Side-chain substitutions in a minibinder against a bacterial 5'-deoxynucleotidase

A tyrosine at the end of a short helix marked this site on the target, a bacterial 5'-deoxynucleotidase. It offered both a packing surface and a backbone hydrogen bond to a 68-residue minibinder, which laid two helices across the surrounding helices and loops. All complexes here were computer models, and the outcomes were predicted from them rather than measured.

Target sequence: MSEATDALLQVLLQANRLKVTPRGGWAVRGLTDVESVADHSFGVAFIALVLAETLDEPVDRAKLLAIALLHDLPESVLTDIPTPALRYFPSGAKREAEMKALTEVLEGVPFASRFRAWWQEFEDRTSVEGRLVRDADRLELLLQAYVYERTTANRYLEEFWAGQEGRPFEFPISQQLFERLLALRHKR

Starting binder: QRPTRAAQNYLRHLQRPLAMFERRAAALEAAGDPGQAGELAYNRYMAQFYRRWIALLLEIQREIMEDQ

This is the structural model for those sequences.
């Protein structure tokens, strides 16, 4: 009993680190105060829930929200590694590192395989829930960039918008939301 | 010149995984177990990745500060 309880406590303590882990993508671009990975994960969960309400097909909302909460859990070990850093990773190496980190975080708990499978659904886009969280993750980044551009004088965020070129969203509603956000961005 | 406060905080956070991979690589090297050569190579690679990323981040911050 105490060994099982200790393993649970360690998972909770490890996840708590996300509340103080800064989002690297903002930090590298001259912003003075940046959200945590946990702040981002809340935004992803909320957007994913909203997107799910727009679909006609069944969505397991408990799994959806679990995937959103779990998708960046490896960053409690690795820290947030933004897109510009990826050129130092050979193809597949970041995914391997994240899988190893997730395995270490979940060591000793009986639900490790389930959490890892849910994380893989996000990574591999193999379920409606995983794909919804994928779209929400992209939209959350863009929503946050929009807010930073409007609330600061920062002009180093164009890369996030340009990076969407040729990358359709998984769901039409996500694409429509992106296009409306882009239109708002172009206004004064 | 100086990174922003957010970039300084992020640099401090990057030191943690860097130190972790360096310690693991050092321990594996000291153990000298040929069966763990792949794990040693992995930990060395990851440490080098963080060193390179930290160096690039410092350069990016310098460019941003010079542009202001």
């Amino acid at each position: 009993m105490s060994e099982a309880t200790d393993a649970l406590l360690q998972v909770l303590l490890q996840a708590n680190r996300l509340k103080v882990t800064p989002r690297g993508g903002w930090a590298v671009r001259g912003l003075t105060d940046v959200e945590s990975v946990a702040d981002h994960s809340f935004g992803v969960a909320f957007i994913a829930l909203v997107l799910a309400e727009t679909l006609d097909e069944p969505v397991d909302r408990a799994k959806l929200l679990a995937i959103a909460l779990l998708h960046d859990l490896p960053e409690s070990v690795l820290t947030d590694i933004p897109t510009p850093a990826l050129r130092y990773f050979p193809s597949g190496a970041k995914r391997e590192a994240e899988m190893k980190a997730l395995t270490e975080v979940l060591e000793g708990v009986p639900f490790a395989s389930r959490f890892r499978a849910w994380w893989q659904e996000f990574e591999d886009r193999t379920s409606v829930e995983g794909r919804l969280v994928r779209d929400a993750d992209r939209l959350e980044l863009l929503l946050q960039a929009y807010v930073y551009e409007r609330t600061t004088a920062n002009r180093y965020l164009e890369e996030f918008w340009a990076g969407q070129e040729g990358r359709p969203f998984e769901f039409p509603i996500s694409q429509q939301l992106f296009e409306r956000l882009l239109a708002l961005r172009h206004k004064r | 010149q100086r990174p922003t406060r957010a970039a300084q905080n992020y640099l401090r956070h990057l030191q943690r995984p860097l130190a972790m991979f360096e310690r693991r690589a050092a321990a594996l090297e000291a153990a000298g177990d040929p069966g763990q050569a792949g794990e040693l190579a992995y930990n060395r690679y990851m440490a080098q990745f963080y060193r390179r990323w930290i160096a690039l981040l410092l350069e990016i911050q310098r460019e941003i500060m010079e542009d202001q």

Each candidate was made from the incumbent, the best design so far, and compared with it. Substituted residues always belong to the binder, and the residues they touched belong to the target.

Candidate 1 combined L14F in helix 1 with M46A and F49L in helix 2. L14 had rested on T79, M46 on A97, and F49 among I81, A85, F89 and the site's tyrosine, Y88. Predicted affinity was much lower, and the binder could not be placed reliably. Shrinking neighboring hydrophobic side chains may have hollowed out the interface, although the added bulk at position 14 could also have hurt.

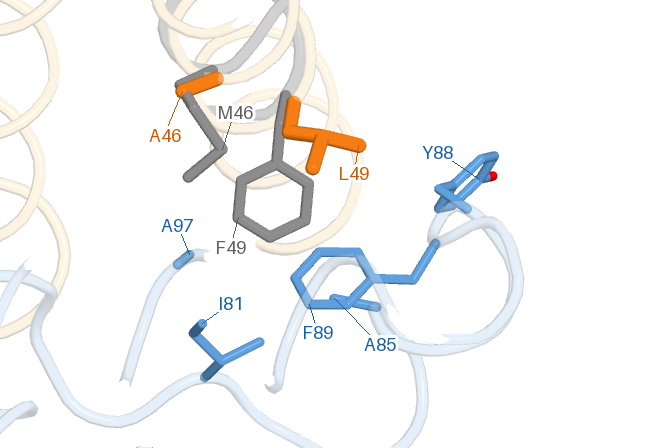
F49L and M46A near target I81, A85, Y88, F89 and A97, with old side chains in gray, new ones in orange and target residues in blue. Here and below, any dashes link polar atoms that lie close in one sampled model; the text follows the consensus of the predictions, so the two can differ.

Candidate 2 carried F49L, Y50E and R52L, all in helix 2. Beside the hydrophobic patch under F49, Y50 had hydrogen-bonded to the L78 backbone and R52 had leaned on Y88. The set was expected to reduce affinity sharply, and it gave no dependable pose. Glutamate is shorter than tyrosine and costly to bury, which offered one explanation, and the repeated loss of the F49 ring offered another.

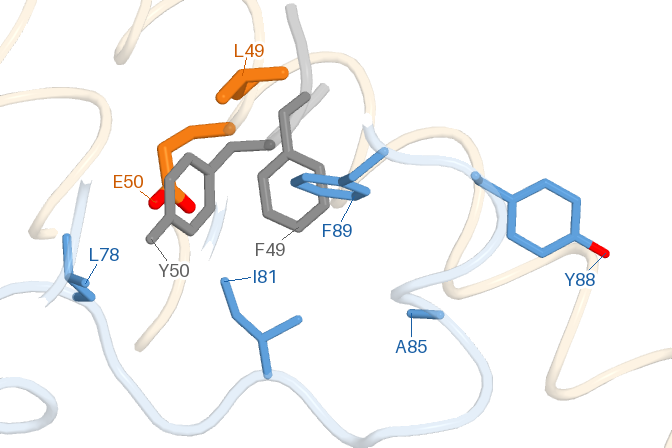
F49L and Y50E with target L78, I81, A85, Y88 and F89.

Candidate 3 introduced N9H and Q15E in helix 1 and L57F in helix 2. N9 had only grazed P22, Q15 had no lasting partner, and L57 had touched V28. Predicted affinity was higher, and all three substitutions entered the new incumbent. H9 settled against P22 and hydrogen-bonded to the V20 backbone, F57 reached A27 as well as V28, and E15 stayed free of the target. Elsewhere, binder Y10 lost target V28, while binder R16 came to rest against target R17. The new rings probably filled space better than their predecessors, though neither was tested alone.

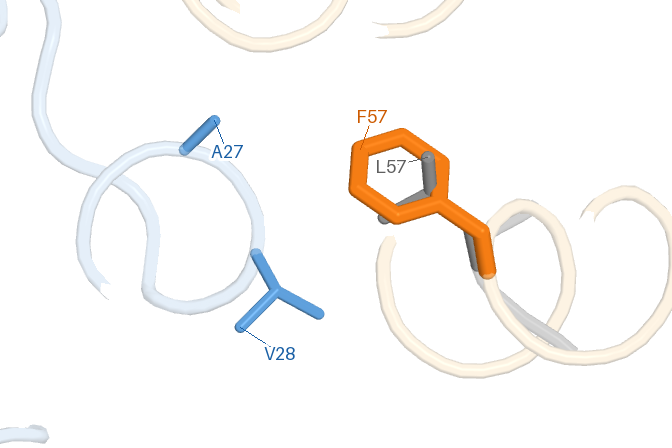
L57F beside target A27 and V28.

Candidate 4 tested H13N, L14S and I60V. In helix 1, H13 had covered V20, T21 and P22 while hydrogen-bonding to the V20 backbone, and L14 had met T79. I60, in helix 2, had lain on V28. A large reduction in affinity was expected. N13 retained only P22, S14 scarcely reached T79, and V60 still touched V28. Binder T4 also lost its hydrogen bond to target L31. The smaller side chains seem to have loosened the fit of helix 1.

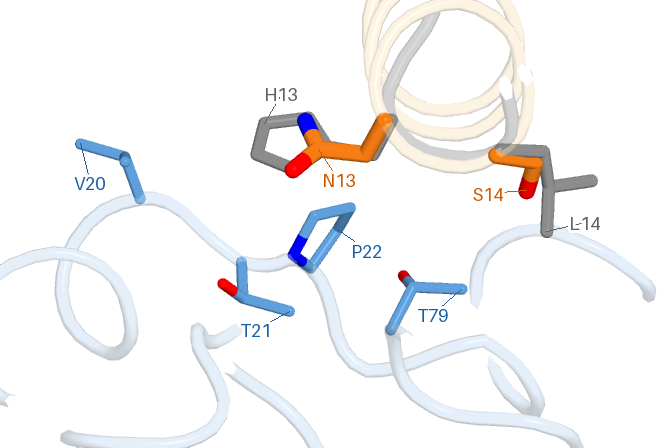
H13N and L14S with target V20, T21, P22 and T79.

Candidate 5 brought together H9N, H13Q and F57H. Both original histidines had engaged P22 and the V20 backbone, and F57 had covered A27 and V28. Predicted affinity came out far lower. N9 merely brushed the target, H57 kept only V28, and Q13 stayed on P22 but hydrogen-bonded to R17 instead of V20. Binder R5 lost a salt bridge to target D33, although binder Y10 and W53 gained some packing. The amides could form hydrogen bonds, but apparently lacked the shape that suited histidine to this spot.

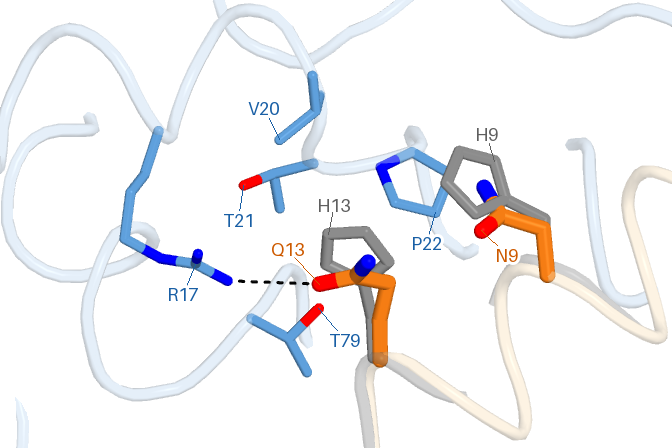
H13Q and H9N near target R17, V20, T21 and P22.

Candidate 6 contained H13L, R16E and Y45M. H13 had spanned V20 through P22, and its helix 1 neighbor R16 had sat against the similarly charged R17. In helix 2, Y45 had touched F89 and P90 and hydrogen-bonded to the Y88 backbone. These substitutions were expected to reduce affinity. E16 formed a salt bridge with R17, but L13 touched only P22, M45 lay on P90 and A93, and binder A6 lost its backbone hydrogen bond with target T32. The missing hydrogen bonds plausibly outweighed the improved charge pairing.

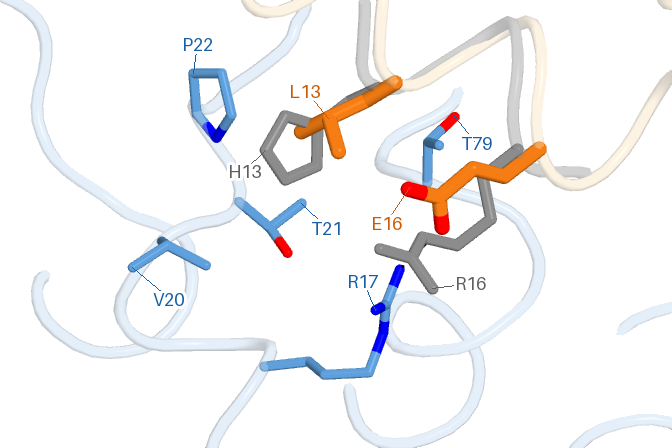
H13L and R16E with target R17, V20, T21 and P22.

Candidate 7 joined G35S, in a loop, to R52K and E63K in helix 2. Of the original residues, only R52 had a steady partner, Y88. The combination was expected to enhance affinity, and it became the incumbent with all three substitutions retained. K52 still lay against Y88, while S35 and K63 made no lasting contact with the target. The contacts did not explain the gain.

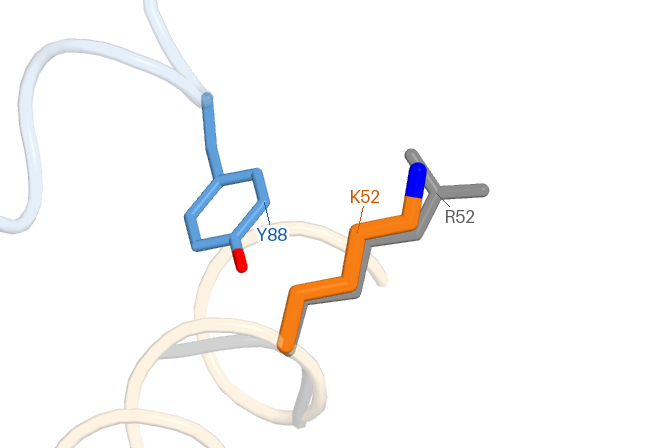
R52K beside target Y88.

Candidate 8 made the substitutions H9F, L14Y and Y50R. H9 and Y50 had hydrogen-bonded to the backbones of V20 and L78, respectively, while L14 by now only skimmed T79. Predicted affinity was much lower, and no trustworthy pose emerged. Phenylalanine cannot reproduce the histidine hydrogen bond, and arginine may have put a charge into largely nonpolar surroundings. Crowding by Y14 was also possible.

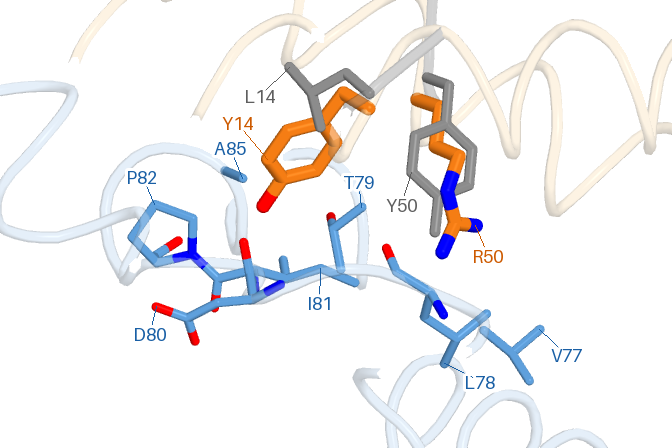
Y50R and L14Y, laid onto the earlier design's pose, near target L78, T79, D80 and I81.

Candidate 9 comprised Y10F in helix 1 and E39K and M46Q in helix 2. Y10 had nestled against P22, G24 and A27 and hydrogen-bonded to the D80 backbone. E39 had formed a salt bridge with K100, and M46 had touched F89 and A97. Affinity was expected to fall steeply. Without a reliable pose the cause remained uncertain, but removing a hydroxyl, facing lysine with lysine and making a hydrophobic contact polar could each have contributed.

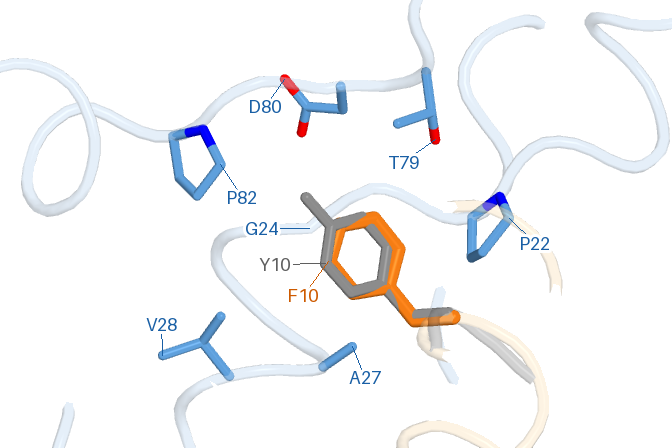
Y10F among target P22, G24, A27 and D80.

Candidate 10 altered both ends of the binder with R5N, I64Q and Q68F. R5 had paired with D33, I64 had rested against R29 and Y156, and the terminal Q68 had just reached Y156. Predicted affinity was far lower. Neither N5 nor F68 kept a steady contact, and Q64 instead hydrogen-bonded to the V28 backbone. Binder T4 also came away from target G30 and L31, suggesting that this edge of the interface had loosened.

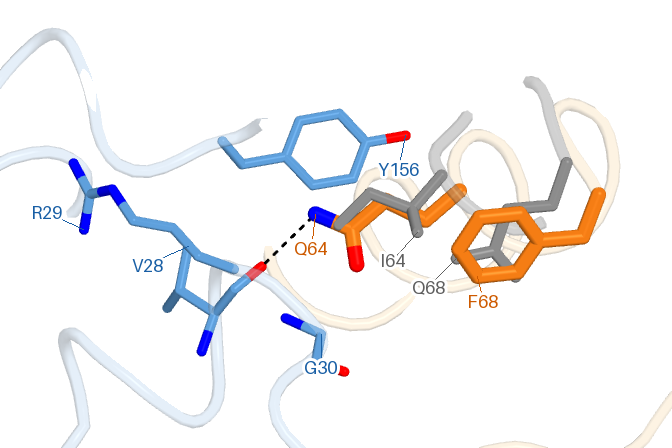
I64Q and Q68F with target V28, R29, G30 and Y156.

Candidate 11 carried T4W, P17W and K52M. T4, in the opening loop, had lain along G30, L31 and T32, with a hydrogen bond to the L31 backbone. P17 in helix 1 had touched L78, and K52 had touched Y88. The trio was expected to reduce affinity greatly, and the binder's position became uncertain. Tryptophan may have been too large for spaces that held threonine and proline.

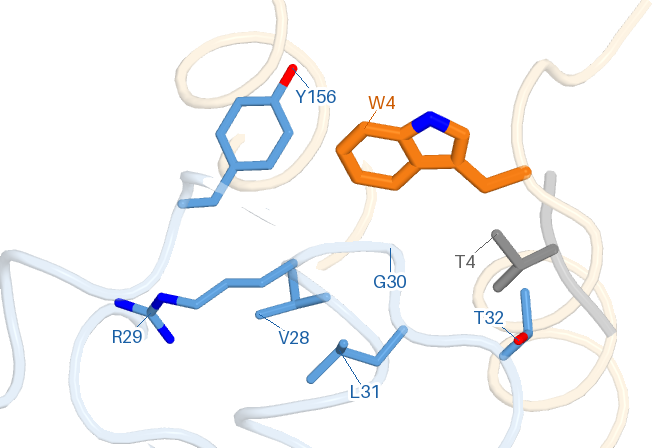
T4W near target G30, L31 and T32.

Candidate 12 combined A7M in helix 1 with Y45M and W53K in helix 2. A7 had lightly touched A27, Y45 had engaged F89 and the Y88 backbone, and W53 had spread over V28, P82, P84 and A85. Much lower affinity was predicted, with no convincing pose. A flexible, charged lysine was probably a poor replacement for a broad ring on that nonpolar surface, although its effect could not be separated from those of the methionines.

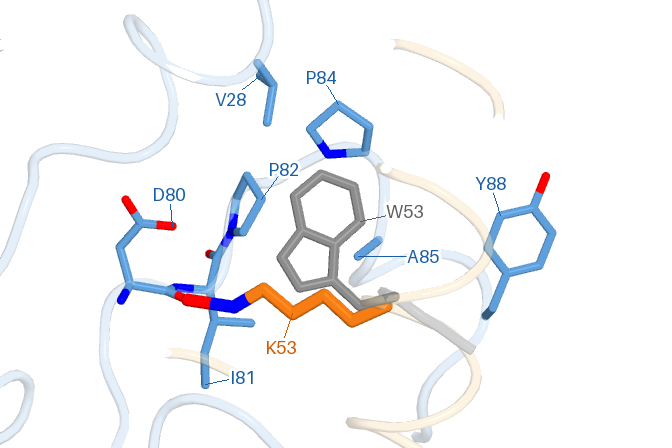
W53K with target V28, P82, P84 and A85.

Candidate 13 tested R5S, Y45F and I64E. R5 had supplied the salt bridge to D33, Y45 the hydrogen bond to Y88, and I64 the packing against R29 and Y156. Predicted affinity was lower. S5 only grazed T32, E64 kept Y156 alone, and F45 covered F89, P90 and A93 without the hydrogen bond. Binder T4 again let go of target G30 and L31, as in candidate 10, so binder R5 or I64 may have helped to seat it.

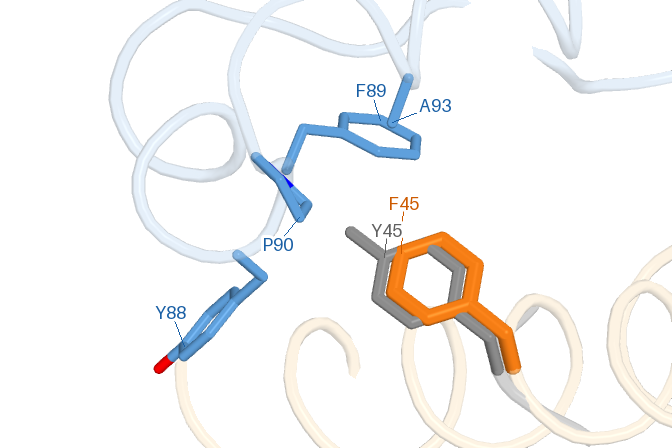
Y45F beside target Y88, F89, P90 and A93.

Candidate 14 introduced A6V and R24E in helix 1 and L56F in helix 2. A6 had fitted among A27, T32 and V34, its backbone hydrogen-bonded to that of T32. R24 had paired with E104, and L56 had lain against R87 and Y88. These changes were expected to reduce affinity severely, and the complex could not be modeled with confidence. Branched valine may have crowded a close backbone approach, and E24 may have repelled target E104.

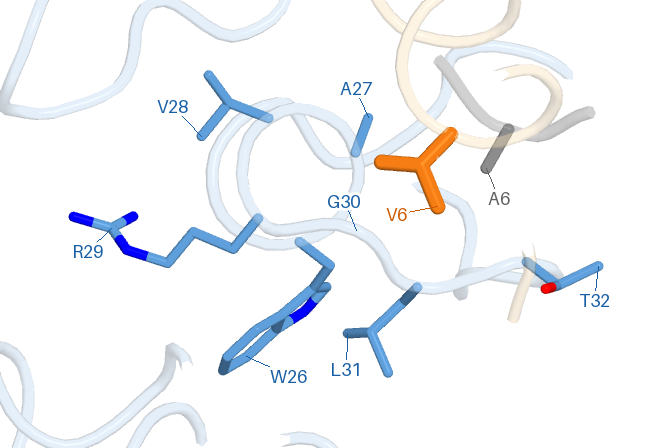
A6V, laid onto the earlier design's pose, near target A27, L31 and T32.

Candidate 15 contained R16E, L56Y and I60H. R16 had remained near the positive R17, L56 had touched R87 and Y88, and I60 had touched V28. Predicted affinity was lower than the incumbent's. Yet E16 formed a salt bridge with R17, Y56 hydrogen-bonded to R87, and H60 did so to the V28 backbone. Binder Q61 also gained a hydrogen bond to the backbone of target A27. These contacts did not account for the loss, though stripping water from the new polar groups may have cost more than their bonds returned.

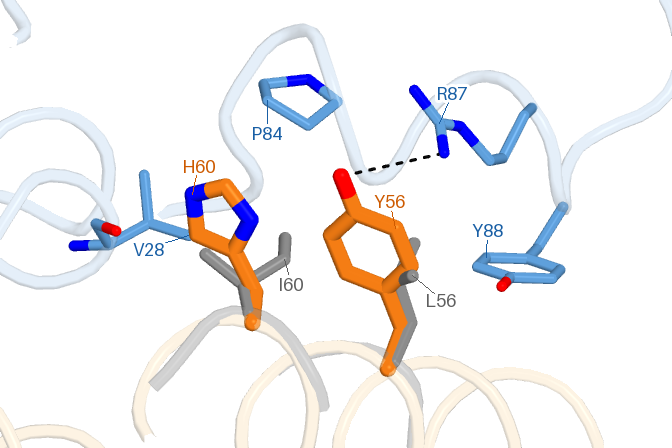
L56Y and I60H with target V28, P84, R87 and Y88.

The best design overall was candidate 7, which carried N9H, Q15E, G35S, R52K, L57F and E63K. Its predicted affinity was much higher than that of the starting binder, and its interface was modeled with confidence.

Final binder: QRPTRAAQHYLRHLERPLAMFERRAAALEAAGDPSQAGELAYNRYMAQFYRKWIALFLEIQRKIMEDQ

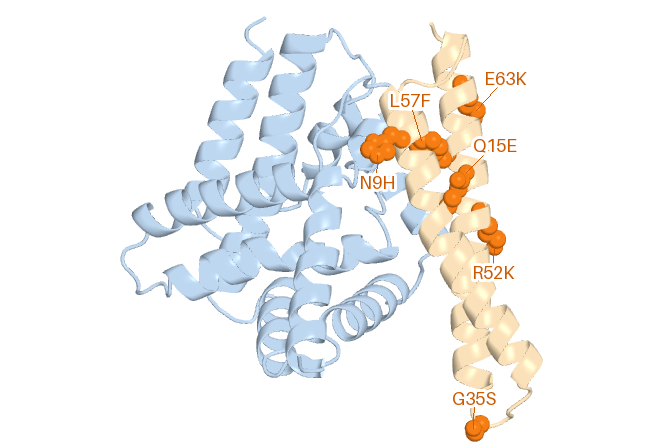
The final complex, with the target in pale blue, the binder in pale orange and side chains that differ from the start as orange spheres.

Because substitutions came in groups, the preferences of single positions remain inferences. Along helix 1, the predictions favored rings that both pack and hydrogen-bond to the target backbone: histidines at binder positions 9 and 13 for target V20 and P22, and tyrosine at 10 for target D80. They also favored small residues at binder positions 4 and 6, against the target loop around T32, and compact proline at 17, against target L78.

Along helix 2, they favored aromatic F49 and W53 over the target's nonpolar residues between I81 and F89, tyrosines at 45 and 50 for the backbones of target Y88 and L78, and hydrophobic side chains at 57, 60 and 64 near target V28 and R29. Binder R5, R24, E39 and D67 complemented the charges of target D33, E104, K100 and R155, respectively.

The predictions went against combinations that removed those rings, enlarged the small residues or broke existing charge pairs. A new salt bridge or hydrogen bond was no guarantee of higher predicted affinity.